User: What chemical problem does this site pose for a binder?

Model: The target, a DUF4873 domain-containing protein from an Acidimicrobiia bacterium, presents strands and loops where aromatic and aliphatic side chains lie among charged ones. A binder has to cover the greasy parts without leaving polar groups buried and unpaired. The structures and binding effects here are all computed, not measured, and may be mistaken.

User: We have a 94-residue minibinder and its target.

Target: MSYQGYVRVIGEGGNILDVVEASLGAIDHPGHRWGGTMIVWSGGALDGKTMMVDLEVPGSFRAPALILPGPVSGKQRQVSVLGSGDSPFGS

Starting binder: SLSEEEIKHILARLLLKYGFFARTIKKEGDKLKAEAIRDDDNGPGYVLVTMFVKVDNGNVGYSFVDVPEDDQKILKEVLEELEKKLKEEEEEEQ

Each trial changes the binder and is compared with the parent sequence, the best design so far. What does Phe21→Ala do?

Model: The predicted effect is neutral, so the parent sequence stays. Phe21, on the binder's first strand, lies against target Val7, Arg8, Glu56, Val57 and Pro58. Alanine reaches only Pro58, but the backbone of binder Phe20 gains a hydrogen bond to target Arg8, which may compensate.

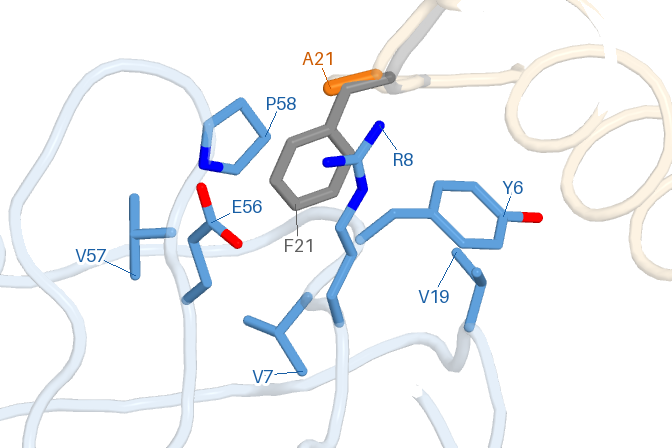
Phe21→Ala near target Val7, Arg8 and Pro58, with the old side chain gray, the new one orange and target residues blue. In every panel, a dashed line is a polar contact in that particular model; the description keeps to bonds found in a majority of the models.

User: What about Ala12→Leu?

Model: It is predicted to bind much worse. Ala12, in the binder's first helix, nestles against target Tyr6 and Val19. With leucine no reliable bound arrangement emerges, suggesting that there is little room beyond a methyl group.

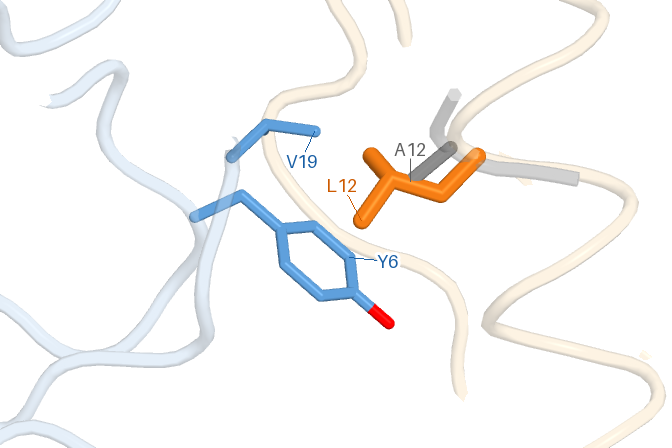
Ala12→Leu with target Tyr6 and Val19.

User: And Lys8→Leu + Phe21→Tyr?

Model: The pair is computed to be strongly unfavorable, and the binder's placement becomes uncertain. Leucine cannot make the salt bridge from helical Lys8 to target Glu21, while tyrosine adds a hydroxyl to a closely packed ring. This trial cannot divide the blame.

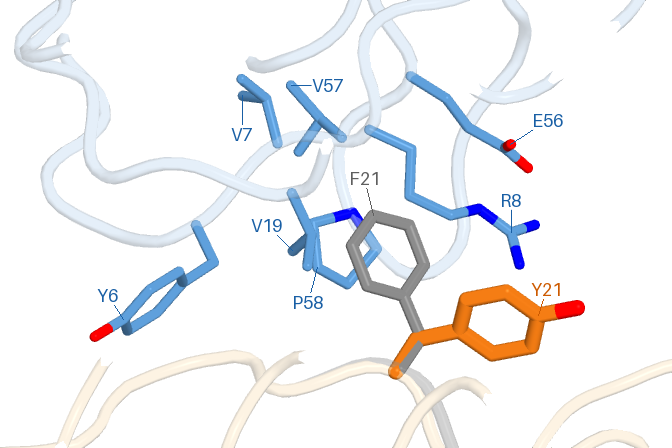
Phe21→Tyr, overlaid on the parent's pose, near target Val7, Arg8 and Pro58.

User: How does Phe21→Ile fare?

Model: The predicted effect is strongly negative. Isoleucine keeps target Arg8 and Pro58 but loses Val7, Glu56 and Val57, while binder Leu16 picks up target Val19. Since alanine is tolerated, lost contact alone is no explanation; the branched shape may fit poorly.

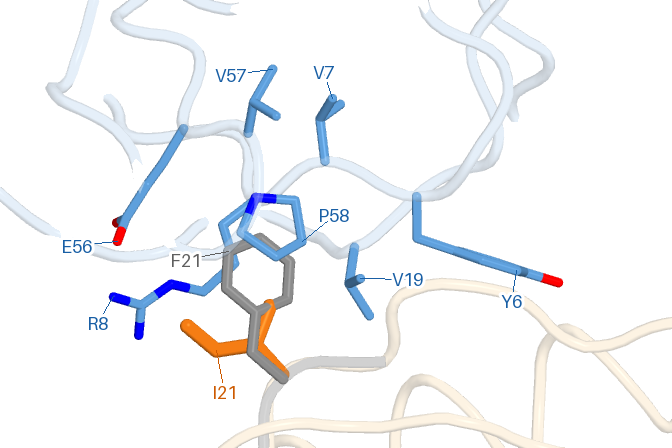
Phe21→Ile among target Val7, Arg8, Glu56 and Pro58.

User: What happens with Arg23→Val?

Model: This variant is predicted to bind far worse. Binder Arg23 pairs its strand backbone with that of target Tyr6 and rests against target Pro58. The valine variant has no dependable docking geometry. Valine normally suits strands, and the contacts do not explain the loss.

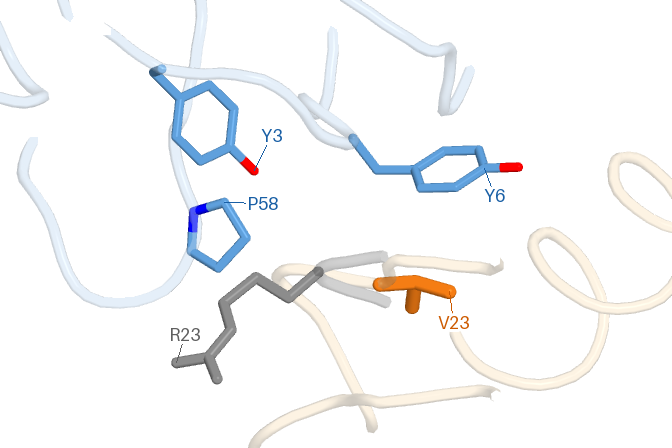
Arg23→Val, overlaid on the parent's pose, with target Tyr3, Tyr6 and Pro58.

User: Suppose the changes are Ala12→Phe + Ile25→Trp.

Model: Together they are computed to be highly unfavorable. Binder Ala12 and Ile25 both touch target Tyr6, one from the helix and one from the strand. With two large rings there, no convincing complex forms. Crowding is plausible, though either change could be responsible.

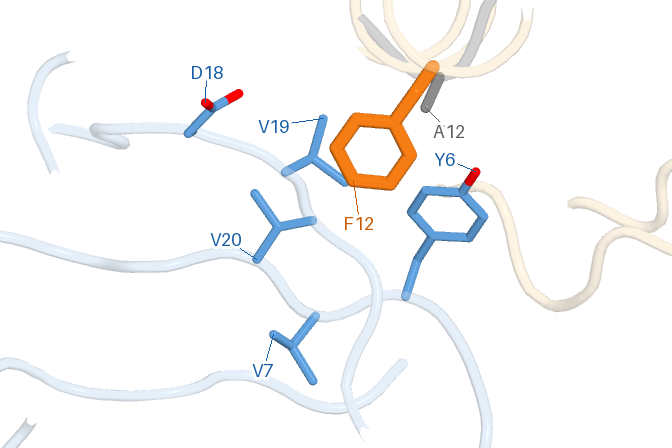
Ala12→Phe, overlaid on the parent's pose, near target Tyr6 and Val19.

User: What does Phe21→Leu give?

Model: Binding is predicted to be worse. Leucine retains target Arg8, Glu56 and Pro58 but misses both valines. Binder Leu16 gains target Val19, and binder Lys8 loses its salt bridge to target Glu21. Leucine seems an imperfect substitute for the flat ring.

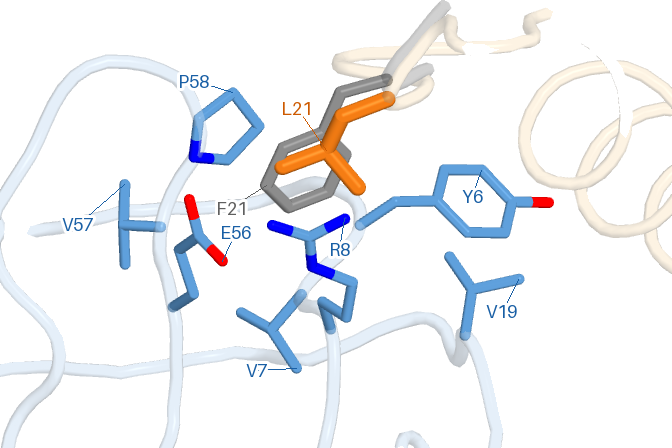
Phe21→Leu among target Val7, Arg8, Glu56 and Pro58.

User: And Ala22→Glu?

Model: Its predicted effect is sharply negative. Ala22, on the binder's first strand, sits against target Tyr6, and glutamate leaves the binding mode unresolved. A larger, charged group is probably costly to bury beside that ring.

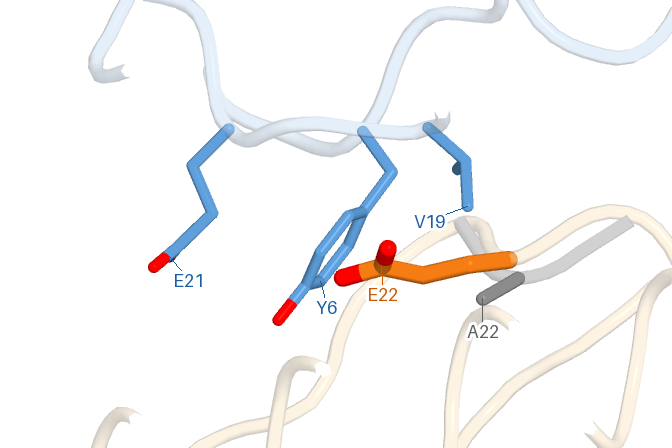
Ala22→Glu, overlaid on the parent's pose, with target Tyr6, Val19 and Glu21.

User: How about Leu16→Met + Phe21→Ile?

Model: The combination is computed to be unfavorable, though less so than Phe21→Ile alone. Helical Leu16 touches target Arg8 and Ile16; methionine keeps both and adds Val19. Binder Ile21 again reaches only target Arg8 and Pro58. Methionine's flexibility may soften the penalty.

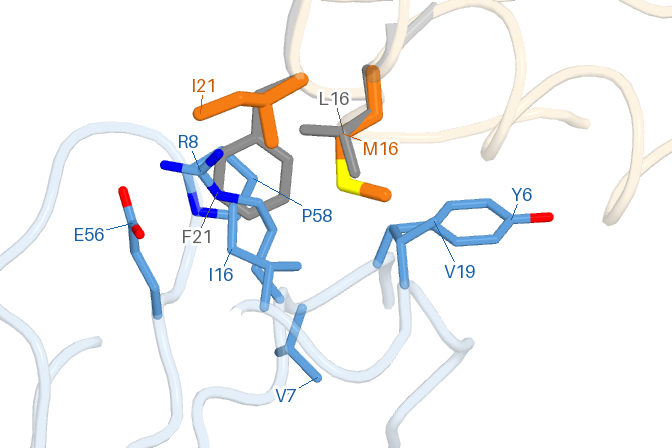
Leu16→Met + Phe21→Ile near target Arg8, Ile16, Val19 and Pro58.

User: What does Phe21→Tyr do by itself?

Model: It is predicted to bind much worse. Of phenylalanine's partners, only target Arg8 remains. The hydroxyl may displace the ring from its hydrophobic seat, and this change could suffice to explain the earlier result with Lys8→Leu.

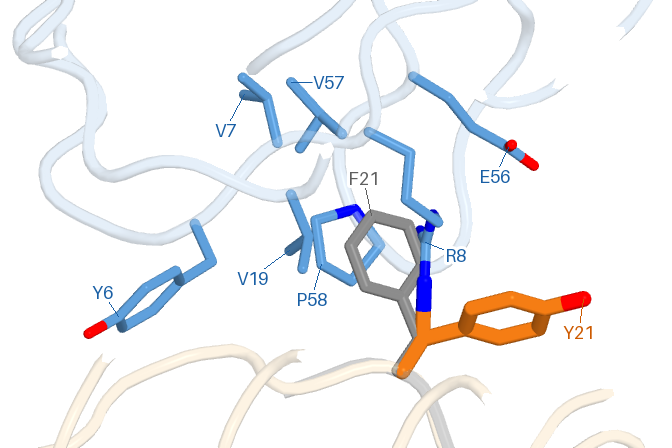
Phe21→Tyr among target Val7, Arg8, Val57 and Pro58.

User: What about Arg13→Lys?

Model: Predicted binding is essentially unchanged, and the parent sequence stays. Helical Arg13 forms a salt bridge with target Asp18, whereas lysine only grazes Asp18 and Val19. Binder His9 gains a hydrogen bond to the backbone of target Val19, perhaps offsetting the loss.

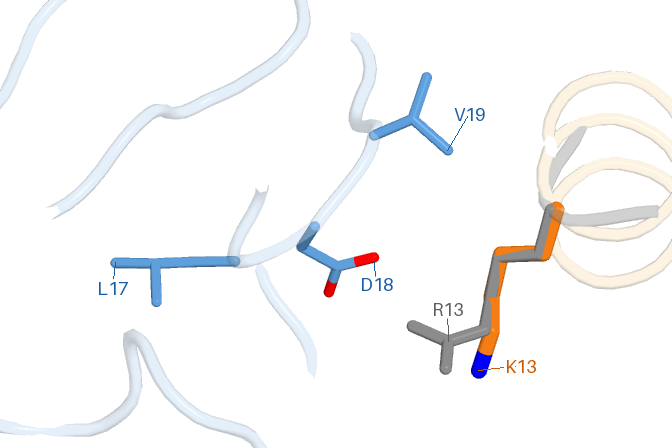
Arg13→Lys with target Leu17, Asp18 and Val19.

User: And Arg23→Ala?

Model: The predicted effect is negative. The backbone bond to target Tyr6 and the contact with target Pro58 both survive, while binder Leu16 shifts from target Arg8 to Val19. Alanine may cover the proline less well or support the strand less firmly.

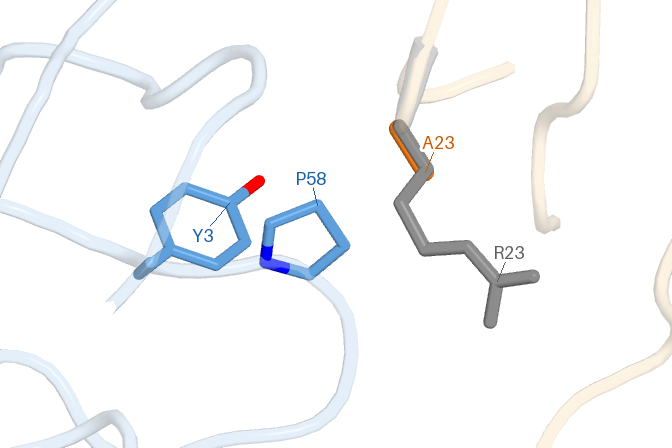
Arg23→Ala with target Tyr3 and Pro58.

User: What comes of Phe21→Leu + Ile37→Val?

Model: This is computed to be very unfavorable, more so than Phe21→Leu alone. The leucine's contacts and the shifts elsewhere repeat that trial. Position 37, on the binder's second strand, still touches target Pro58, but the extra penalty suggests that isoleucine's additional carbon helps.

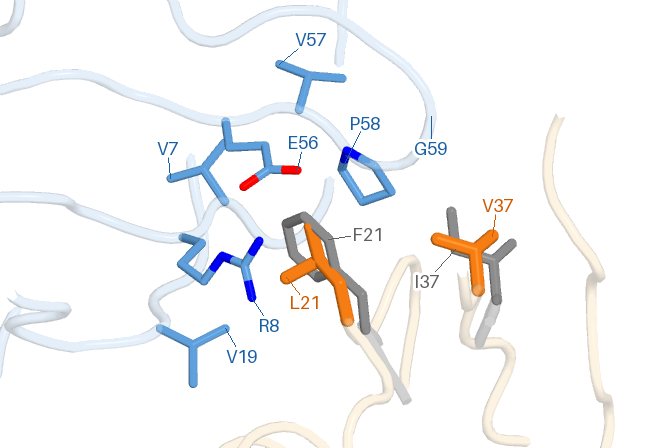
Phe21→Leu + Ile37→Val near target Arg8, Glu56 and Pro58.

User: How does Leu16→Ser fare?

Model: It is predicted to bind better and becomes the parent sequence. Serine trades leucine's packing on target Arg8 and Ile16 for a hydrogen bond to Arg8. The backbone of binder Phe20 also bonds to that arginine, while binder Ala12 loses target Val19. The arginine apparently prefers polar partners to a greasy neighbor here.

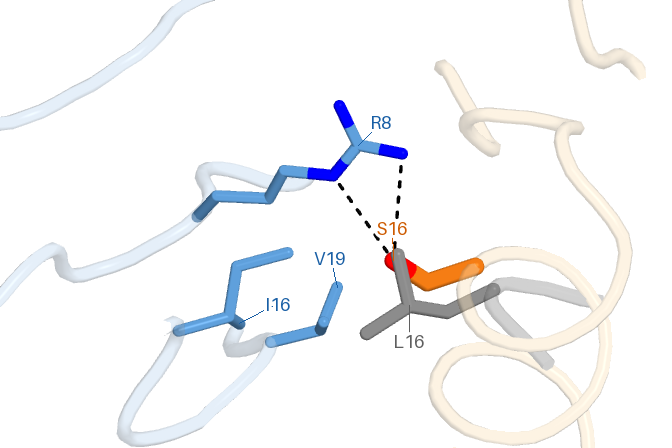
Leu16→Ser with target Arg8, Ile16 and Val19.

User: What does Arg23→Ile + Ala36→Phe do?

Model: The predicted effect is positive, and both changes join Ser16 in the parent sequence. Binder Ile23 keeps the backbone bond to target Tyr6 and the packing on Pro58. Position 36, on the second strand, makes no lasting target contact before or after. In a binder loop, Asp39 gains a salt bridge to target Arg8, and Asn42 hydrogen-bonds to target Glu56 and the Gly59 backbone. The changes may reposition that loop, but neither can be credited alone.

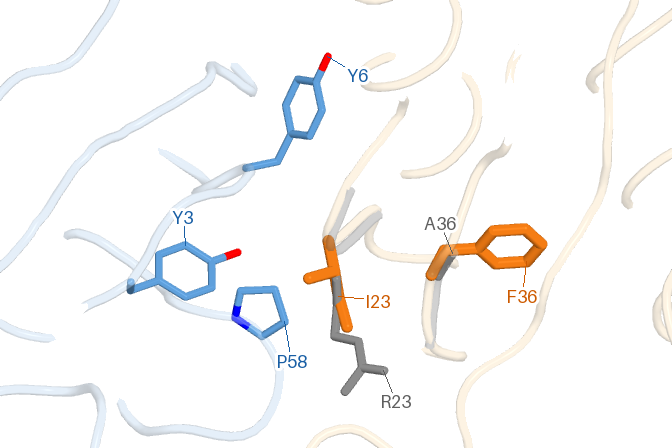
Arg23→Ile + Ala36→Phe, with target Tyr3, Tyr6 and Pro58.

User: And Ser16→Asn + Ile23→Val?

Model: The pair is computed to be about neutral and is not carried forward. Asparagine preserves the hydrogen bond to target Arg8 and touches target Val19. Valine keeps isoleucine's contacts, and binder Tyr46 gains target Pro58. Valine's earlier penalty at this position therefore seems to depend on the surrounding sequence.

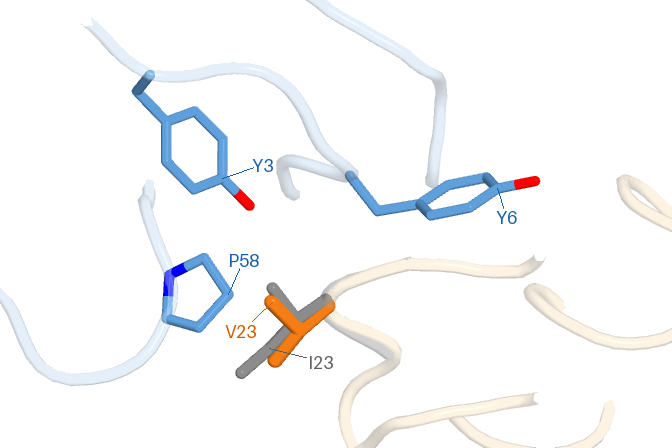
Ile23→Val with target Tyr3, Tyr6 and Pro58.

User: What happens with Ala12→Lys?

Model: The variant is predicted to bind far worse. Lysine touches target Val19 as well as Tyr6, but binder His9 loses its hydrogen bond to target Asp18. As with leucine, the space appears too tight for a long side chain.

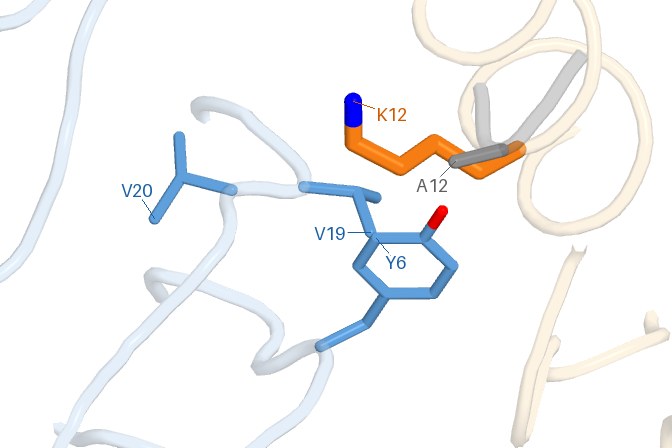
Ala12→Lys with target Tyr6, Val19 and Val20.

User: How about Phe21→Trp + Ile37→Val?

Model: The predicted effect is strongly negative. Tryptophan keeps phenylalanine's partners except target Val7, and valine scarcely reaches target Pro58. Binder Tyr46 gains that proline, but binder Asn42 loses its bond to target Glu56. Either change might disturb this patch.

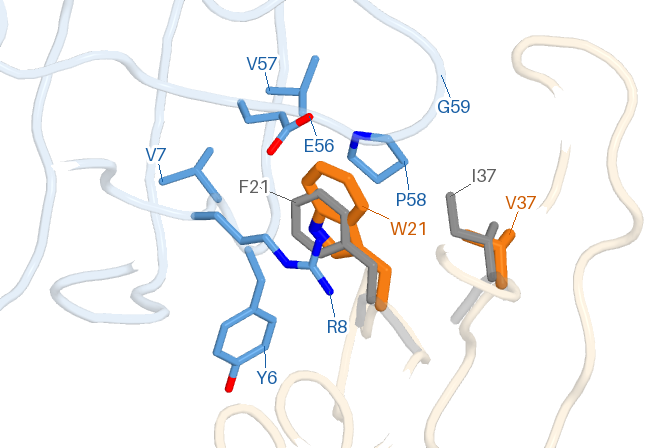
Phe21→Trp + Ile37→Val near target Val7, Glu56 and Pro58.

User: And Glu6→Val + Ile25→Trp?

Model: These are computed to be highly unfavorable. In the binder's helix, valine still touches target Trp41 but gives up glutamate's salt bridge to target Lys75. Binder Trp25 keeps contact with target Tyr6 and adds a hydrogen bond to it. The lost charge pair, the added bulk or both may outweigh that bond.

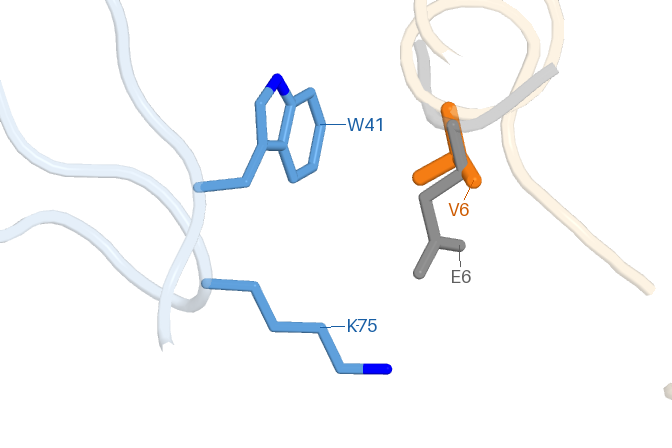
Glu6→Val with target Trp41 and Lys75.

User: Which design is best overall?

Model: The one carrying Leu16→Ser + Arg23→Ile + Ala36→Phe, which is predicted to bind far better than the start, with a confidently modelled interface.

Its sequence is: SLSEEEIKHILARLLSKYGFFAITIKKEGDKLKAEFIRDDDNGPGYVLVTMFVKVDNGNVGYSFVDVPEDDQKILKEVLEELEKKLKEEEEEEQ

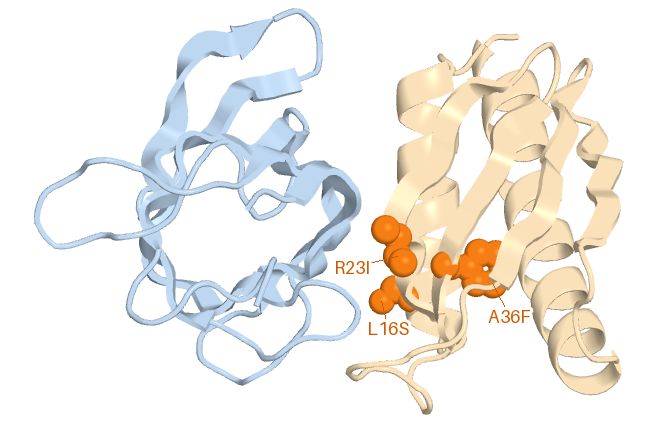
The final complex, with the target pale blue, the binder pale orange and side chains that differ from the start as orange spheres.

User: What does this target want from a binder?

Model: The predictions favor a strand paired with target Tyr6 through the backbone of binder position 23, with binder Ala12, Ala22 and Ile25 around the ring. Around target Pro58 they favor binder Phe21, Ile37 and Ile23, the last tested only alongside Phe36. Target Arg8 is best served by polar partners: a small hydrogen-bonding side chain at binder position 16, the Phe20 backbone and Asp39. Binder Asn42 bonds to target Glu56 and Gly59, while binder Glu5, Glu6 and His9 cover target Trp41, the latter two also pairing with target Lys75 and Asp18, respectively.

The predictions disfavor bulk at binder position 12, glutamate at 22, and leucine, isoleucine or tyrosine at 21, although alanine is tolerated there. Tryptophan at 21 or 25 and valine at 37 are also suspect, though each appears only in combinations.